# Sequence Changes in a Helical Minibinder Against Pyridoxamine 5'-Phosphate Oxidase

The target is pyridoxamine 5'-phosphate oxidase, an enzyme that produces the active form of vitamin B6; the chain studied may be one domain of it.

Target sequence: MNDDELKTVRDIMTDVRVAMLTSTGEDGTLRSRPLTTQDVEFDGEAWFFVSRDADVAKEVAARPDVNVAYSGSSSWLSLAGRAEIVVDRERKRKYWNNFVEAWFPDGKEDDSVVLLKVSGTSAEYWAGAGRVAALVDMAKARLTGTRPSDAGDSNTVEL

The site combines helical and strand surfaces. Its helices supply apolar residues (F99, A102, W103, V132, L135, V136, A139, L143) interspersed with the basic residues R131, K140 and R142. Beside them, the strand residues V18, M20, S32, R33 and P34 and the loop residues V16 and R17 form a second face.

The binder is a 73-residue minibinder with two main helices. Helix 1 runs along the target from F99 to K140, and helix 2 reaches L143, R142, L135 and W103.

Starting binder sequence: SNEFDRVIAELAEMSRDYQEAIDYLEDELKNGNYSKKQKALGKQIIAEYKDEKRQIDEQYEMNKRLKAKVDAQ

Backbone model:
Amino acid sequence: MNDDELKTVRDIMTDVRVAMLTSTGEDGTLRSRPLTTQDVEFDGEAWFFVSRDADVAKEVAARPDVNVAYSGSSSWLSLAGRAEIVVDRERKRKYWNNFVEAWFPDGKEDDSVVLLKVSGTSAEYWAGAGRVAALVDMAKARLTGTRPSDAGDSNTVEL
Amino acid sequence: SNEFDRVIAELAEMSRDYQEAIDYLEDELKNGNYSKKQKALGKQIIAEYKDEKRQIDEQYEMNKRLKAKVDAQ
């Protein structure tokens, strides 16, 4: 991945505060849930807080292949990678903030709150028209029976 | 610190964008040359966008309440 592609991925991740992580359940069902992004510069790994007792923690421990979808106002990113649960008090305290504390009110010393690390293997991203234009174009396509304009180019990068 | 403010600001921007698209489409249906069938579909699409905006506004209010709880602690 070249420096321009890495910068684009970082910019998309920085603009999105909530991402959808998809994992595989015991029955093979794909399940997605919102996770808050951390203000940590992406270097091939993305970090999230989860409850140790949440289904996502059990699922990724058993089946680590995941996808993280970032949906911004005019850009989108699909991060394929492998997840693992990380128990690391120092990193937990370093990444902790008031937004995280609202979702986990027992605080950063709550042993049930752990880190979920996604080591990225590939990323695909799209940069497109602004949200208003996209909403109007999609509506007009439905009204007239035509396809909407392309929102932008897609790119896939190996990580 | 600023993470709540960032989420709250993004949700507010999304809400404004949906409202702008809704307003544009309402004017388009009113002033455009659309069939009765197209106008009915357009009203359905606008209702869908209004419901999506409502969900965004609920998330906005939830994040404001959570911020207020954290700030009060």

All structures and effects described here are computed from modelled interfaces; none is measured by experiment. Each round alters the best design so far, called the parent.

## 1. Round 1: S1N/A21D

S1 lies in the N-terminal loop, only loosely near the target's N98. A21 sits on helix 1 and rests against the target's L135. The mutations exchange one small polar residue for another at position 1 and introduce a negative charge at position 21.

S1N/A21D is predicted to make the binder bind the target far worse, so the parent is kept. The model gives no reliable placement for the variant, and its new contacts cannot be read. A plausible reason is that a charged aspartate is poorly suited to the apolar surface at L135, although the pair does not separate the two effects.

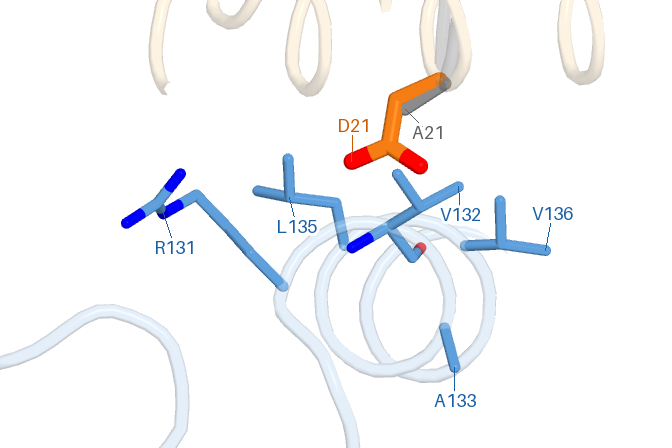
Close-up of A21D near the target's R131, V132, A133, L135 and V136, with the old side chain in gray, the new one in orange and the target's residues in blue. Dashes in these pictures mark polar contacts in a single prediction; some don't hold up in repeat predictions, and the text doesn't count them.

## 2. Round 2: M62L/L66P

Both positions lie late in helix 2, where M62 and L66 each pack against the target's W103. The first mutation keeps an apolar side chain; the second introduces proline, which generally disfavors a helix interior.

Once M62L/L66P is considered, binding is expected to stay about level with the parent, which is retained. The pose shifts, and neither new residue keeps a steady contact with the target. The contacts at W103 therefore seem dispensable in this parent, though the model does not show what compensates for them.

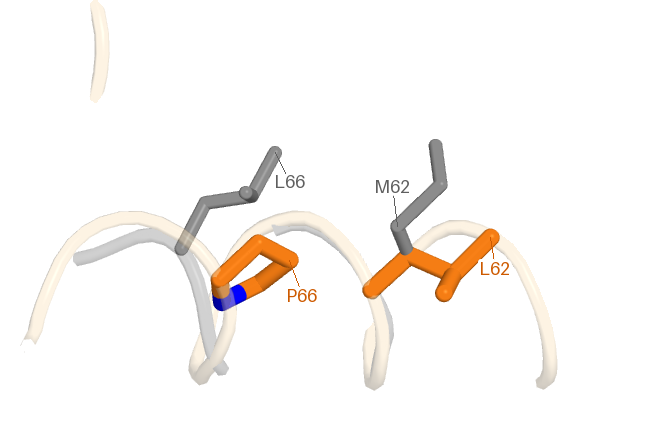
Close-up of M62L and L66P, with no target residue close enough to be drawn.

## 3. Round 3: L25K/I45A

L25 on helix 1 packs on the target's A139. Across from it, I45 on helix 2 covers A139, R142 and L143. The mutations put a positive charge at position 25 and shorten the side chain at position 45.

Grafting L25K/I45A onto the parent is predicted to loosen its grip on the target severely, and the parent stands. No dependable pose emerges from which to read new contacts. The likely reason is a loss of apolar cover around A139, perhaps worsened by placing a lysine in a region that already holds K140 and R142. The share of each mutation is unknown.

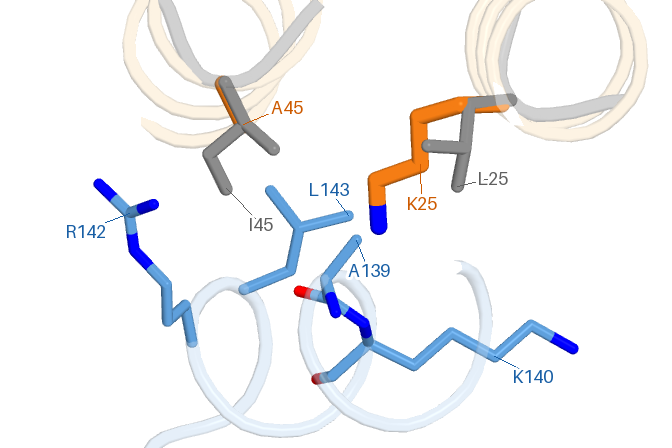
Close-up of L25K and I45A near the target's A139, K140, R142 and L143.

## 4. Round 4: Q38L/Y49W

Both residues belong to helix 2. The side chain of Q38 hydrogen-bonds to the backbone of the target's L143, while that of Y49 hydrogen-bonds to the backbone of L135 and also packs on L135 and A139. Leucine cannot make such a bond; tryptophan is larger than tyrosine and keeps an aromatic face.

Q38L/Y49W is predicted to make the binder bind the target worse, and the parent is kept. L38 now packs on L143 and W49 still packs on L135 and A139, but both hydrogen bonds are gone. The pose also shifts, costing L25 its contact with A139 and E28 its packing and salt bridge with K140. These combined polar and apolar losses probably matter, but neither mutation can be singled out.

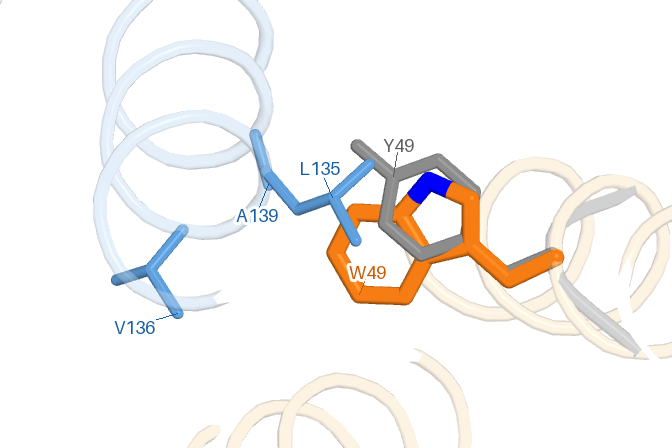
Close-up of Y49W near the target's L135, V136 and A139.

## 5. Round 5: K36P

K36 lies near the start of helix 2 and has no steady contact with the target. The mutation replaces a long, charged side chain with a rigid proline.

Once K36P is considered, binding is expected to stay about level with the parent, which remains in place. P36 makes no steady contact either. The likely reason is simply that this position lies outside the interface.

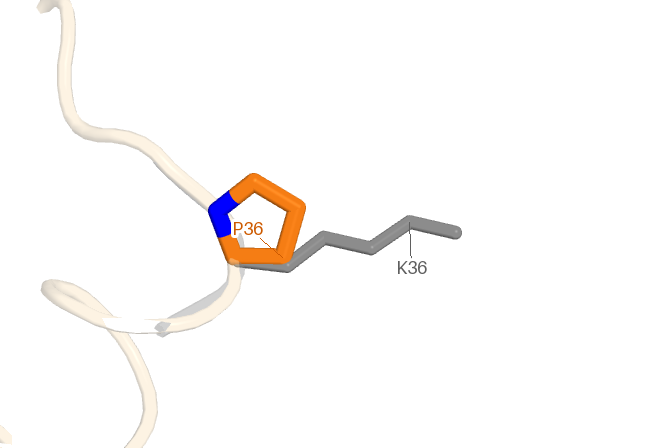
Close-up of K36P, with no target residue close enough to be drawn.

## 6. Round 6: R6Y/Y49H

R6 on helix 1 sits close to the target's R17, a pairing of like charges. Y49 on helix 2 hydrogen-bonds to the backbone of L135 and packs on L135 and A139. The mutations remove the charge at position 6 and put a smaller, more polar ring at position 49.

Grafting R6Y/Y49H onto the parent is predicted to leave its grip on the target about unchanged, so the parent carries on. Y6 finds no steady partner, and H49 makes only slight contact with L135 and A139. The pose shifts, and L25 gains packing on V136. Relief of the repulsion at R17 may offset the weaker contacts at position 49, but the pair cannot confirm this.

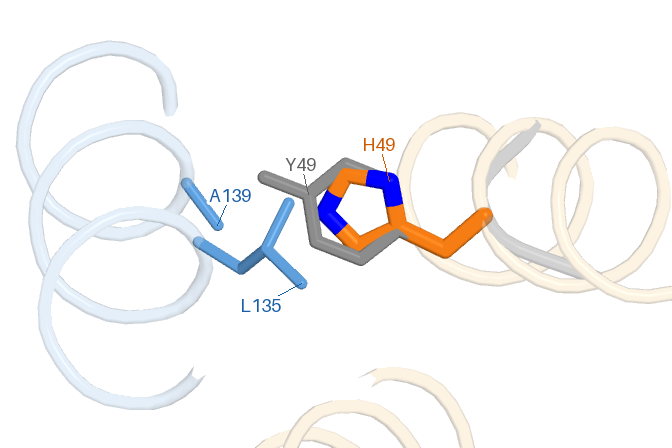
Close-up of Y49H near the target's L135 and A139.

## 7. Round 7: L25A/L41W

L25 on helix 1 packs on the target's A139, and L41 on helix 2 packs on L143. One mutation trims a side chain to a methyl group; the other replaces a medium-sized apolar residue with a bulky aromatic one.

L25A/L41W is predicted to make the binder bind the target far worse, and the parent is retained. The variant has no trustworthy pose, so its contacts remain unknown. The changes in size, too little at one position and perhaps too much at the other, are a reasonable explanation, but their effects are not separated.

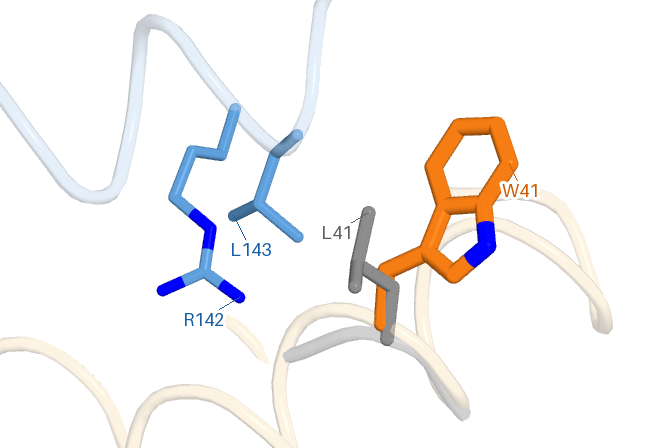
Close-up of L41W near the target's R142 and L143.

## 8. Round 8: L41M

The same helix 2 position is now changed alone. L41 packs on the target's L143, and methionine is also apolar, but more flexible.

Once L41M is considered, binding is expected to remain about level with the parent, which is not replaced. The pose shifts, yet M41 still packs on L143. The preserved apolar contact probably accounts for the similar result.

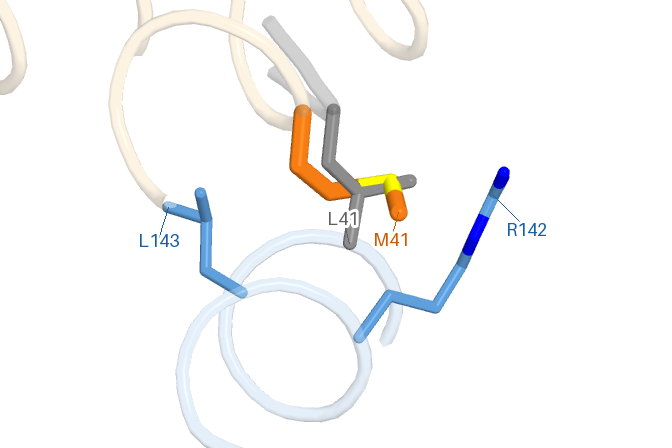
Close-up of L41M near the target's R142 and L143.

## 9. Round 9: E48D

E48 on helix 2 forms a salt bridge with the target's R142. Aspartate carries the same charge on a shorter side chain.

Grafting E48D onto the parent is predicted to leave its grip on the target about unchanged, and the parent stays. In the shifted pose, D48 has no steady contact with the target, presumably because of its shorter reach. The salt bridge to R142 thus appears to add little here.

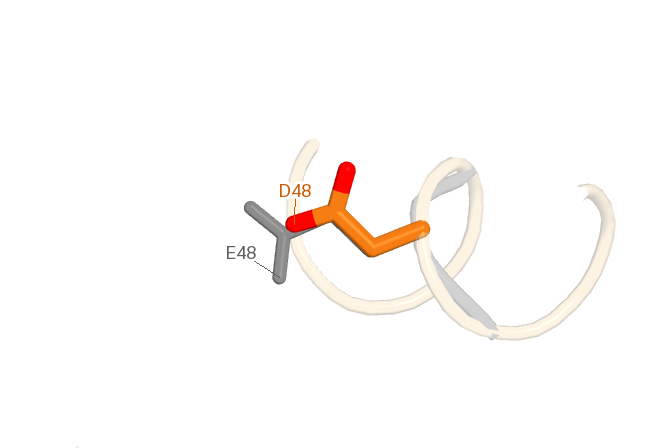
Close-up of E48D, with no target residue close enough to be drawn.

## 10. Round 10: L11Y

L11 lies on helix 1 but makes no steady contact with the target in the parent. Tyrosine is larger and aromatic, with a polar hydroxyl group.

L11Y is predicted to make the binder bind the target better, and this variant becomes the new parent. Y11 packs on V18 and P34, and Q55 on helix 2 gains packing on P34. The larger side chain probably brings an idle position into contact with the strand face.

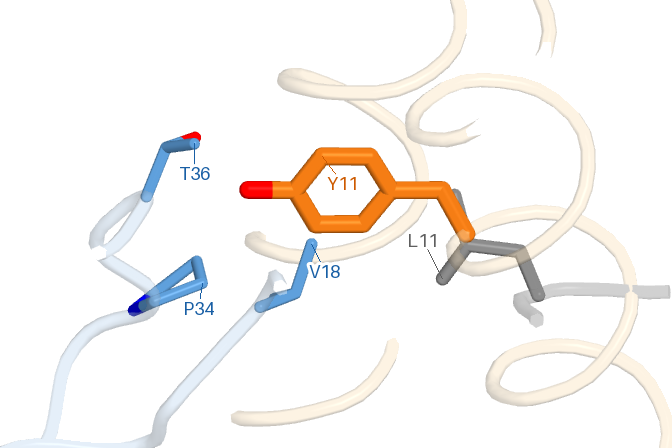
Close-up of L11Y near the target's V18, P34 and T36.

## 11. Round 11: Y24D

In the parent carrying Y11, Y24 on helix 1 packs on the target's V136 and K140 and hydrogen-bonds to K140. Aspartate removes the aromatic ring but offers a negative charge near a lysine.

Once Y24D is considered, binding is expected to stay about level with the parent, which is kept. D24 lies only loosely near V132 and V136 and makes no modelled salt bridge with K140. L25 gains packing on V136, which may partly offset the lost tyrosine contacts.

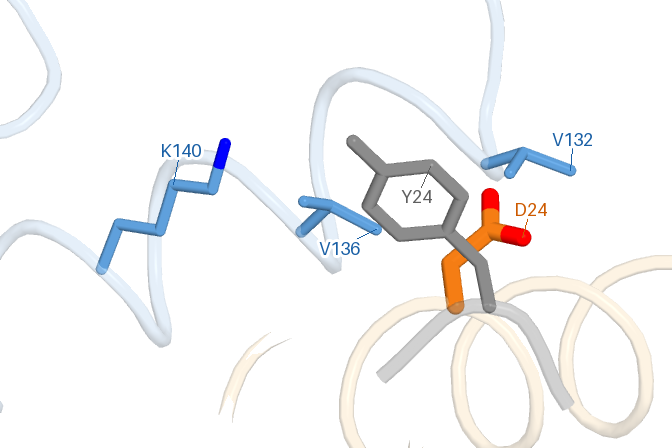
Close-up of Y24D near the target's V132, V136 and K140.

## 12. Round 12: Q55Y

Q55 on helix 2 faces the strands. Its side chain hydrogen-bonds to the backbone of the target's S32, and it packs on R33 and P34. Tyrosine is bulkier and aromatic, though it retains a polar group.

Grafting Q55Y onto the parent is predicted to loosen its grip on the target, so the parent remains. Y55 holds no steady contact. Farther away, E3 loses its salt bridge with R17 and its packing on F99, and F4 also loses F99. The larger side chain probably fits poorly where glutamine sits.

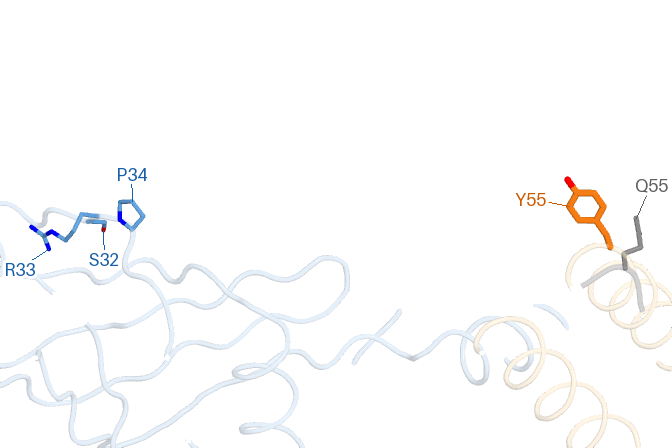
Close-up of Q55Y near the target's S32, R33 and P34.

## 13. Round 13: E52N/Q59M

Both positions are on helix 2, facing the strands. E52 packs on the target's M20, and Q59 packs on P34. The mutations replace a charged residue with a neutral polar one and a polar residue with an apolar one.

E52N/Q59M is predicted to make the binder bind the target far better, and it becomes the new parent. N52 still packs on M20, while M59 packs on both P34 and W103. Elsewhere, the side chain of R6 gains a hydrogen bond to the backbone of D15, and N63 gains one to W103. Better apolar matching at P34 and W103 is a likely contributor, but the two mutations are not tested apart.

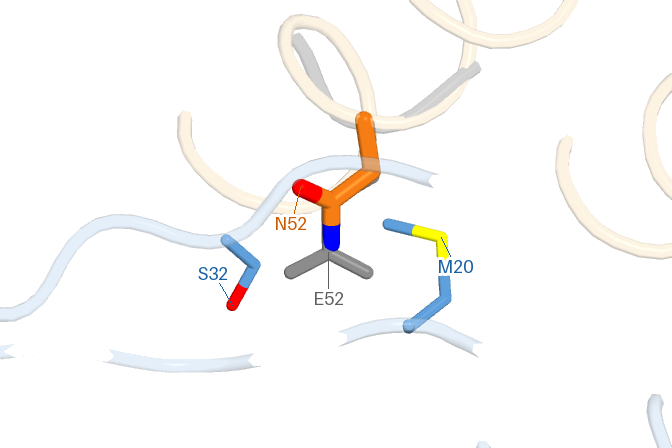
Close-up of E52N near the target's M20 and S32.

## 14. Round 14: M14D/L66I

M14 on helix 1 packs on the target's V18, M20 and R131. L66, late in helix 2, packs on A102 and W103. The first mutation puts a negative charge beside both apolar residues and an arginine; the second changes the shape of an apolar side chain.

Once M14D/L66I is considered, binding is expected to decrease sharply relative to the parent, which is retained. D14 does form a salt bridge with R131, but I66 has no steady contact. The pose shifts, and E3 and F4 lose F99, with F4 also losing A102. The new salt bridge apparently does not repay the lost apolar packing, whichever mutation costs more.

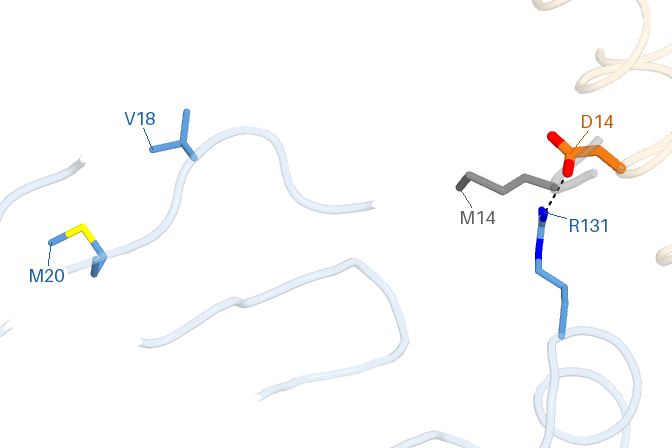
Close-up of M14D near the target's V18, M20 and R131.

## 15. Round 15: L66Y

Position 66 is now changed alone. L66 packs on the target's A102 and W103, and tyrosine brings a larger aromatic ring with a polar hydroxyl group.

Grafting L66Y onto the parent is predicted to loosen its grip on the target greatly, and the parent stands. Y66 packs on the same two residues, so the listed contacts do not explain the loss. The extra bulk may simply fit less well.

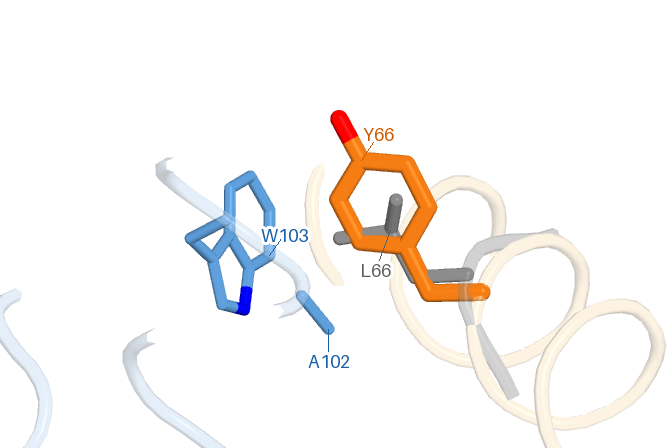
Close-up of L66Y near the target's A102 and W103.

## 16. Round 16: L66F

The same leucine, packed on the target's A102 and W103, is replaced by phenylalanine, which is aromatic like tyrosine but lacks the hydroxyl group.

L66F is predicted to make the binder bind the target worse, and the parent is kept. F66 still packs on A102 and W103, but N63 loses its hydrogen bond to W103. As with tyrosine, the larger ring may disturb a neighborhood that suits leucine.

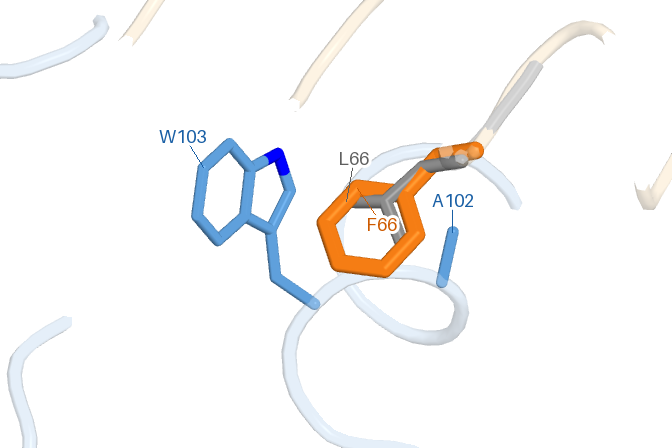
Close-up of L66F near the target's A102 and W103.

## The Resulting Design

The best design is the parent from round 13, which combines L11Y, E52N and Q59M. It is predicted to bind far better than the starting binder, and its modelled interface is confident.

Final binder sequence: SNEFDRVIAEYAEMSRDYQEAIDYLEDELKNGNYSKKQKALGKQIIAEYKDNKRQIDEMYEMNKRLKAKVDAQ

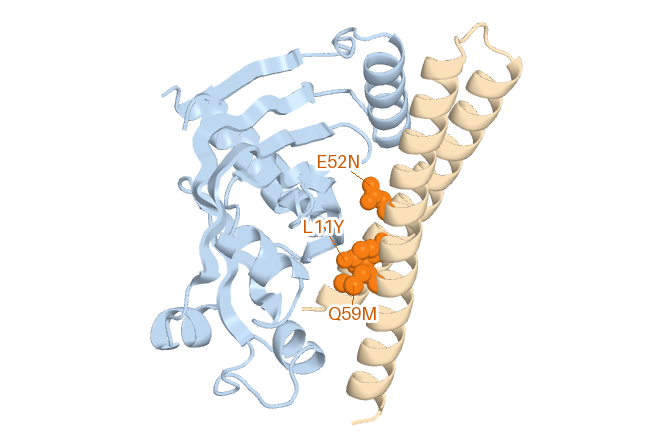
The whole final complex, with the target in pale blue, the binder in pale orange and the side chains that differ from the start shown as orange spheres.

## What This Target Wants from a Binder

The predictions favor a binder that covers both the helical and the strand surfaces. On the strand side, a tyrosine at position 11 is the clearest single gain, reaching V18 and P34. Glutamine at 55 is favored over tyrosine, in keeping with its contacts at S32, R33 and P34. Asparagine at 52 and methionine at 59 are favored as a pair; their separate values remain open.

Along the target's helices, the apolar positions 21, 25, 41 and 45 face L135, A139, R142 and L143. Methionine can replace leucine at 41, whereas the changes at 21, 25 and 45 appear only in pairs that fare far worse. Keeping these side chains apolar and close to their present size is therefore the cautious choice, not a proven need at each position.

Near W103, leucine at 66 is favored over phenylalanine and especially tyrosine in the improved design. Yet L66P, paired with M62L, costs little in the starting binder, so the importance of this position seems to depend on the surrounding interface.

Polar contacts deserve individual judgment. Losing the salt bridge from E48 to R142, or the tyrosine contacts at 24 with K140, changes little, and a new salt bridge to R131 does not rescue M14D/L66I. The predictions thus favor adding well-sized contacts at idle positions, while avoiding charge on apolar patches and excess bulk where the fit is already close.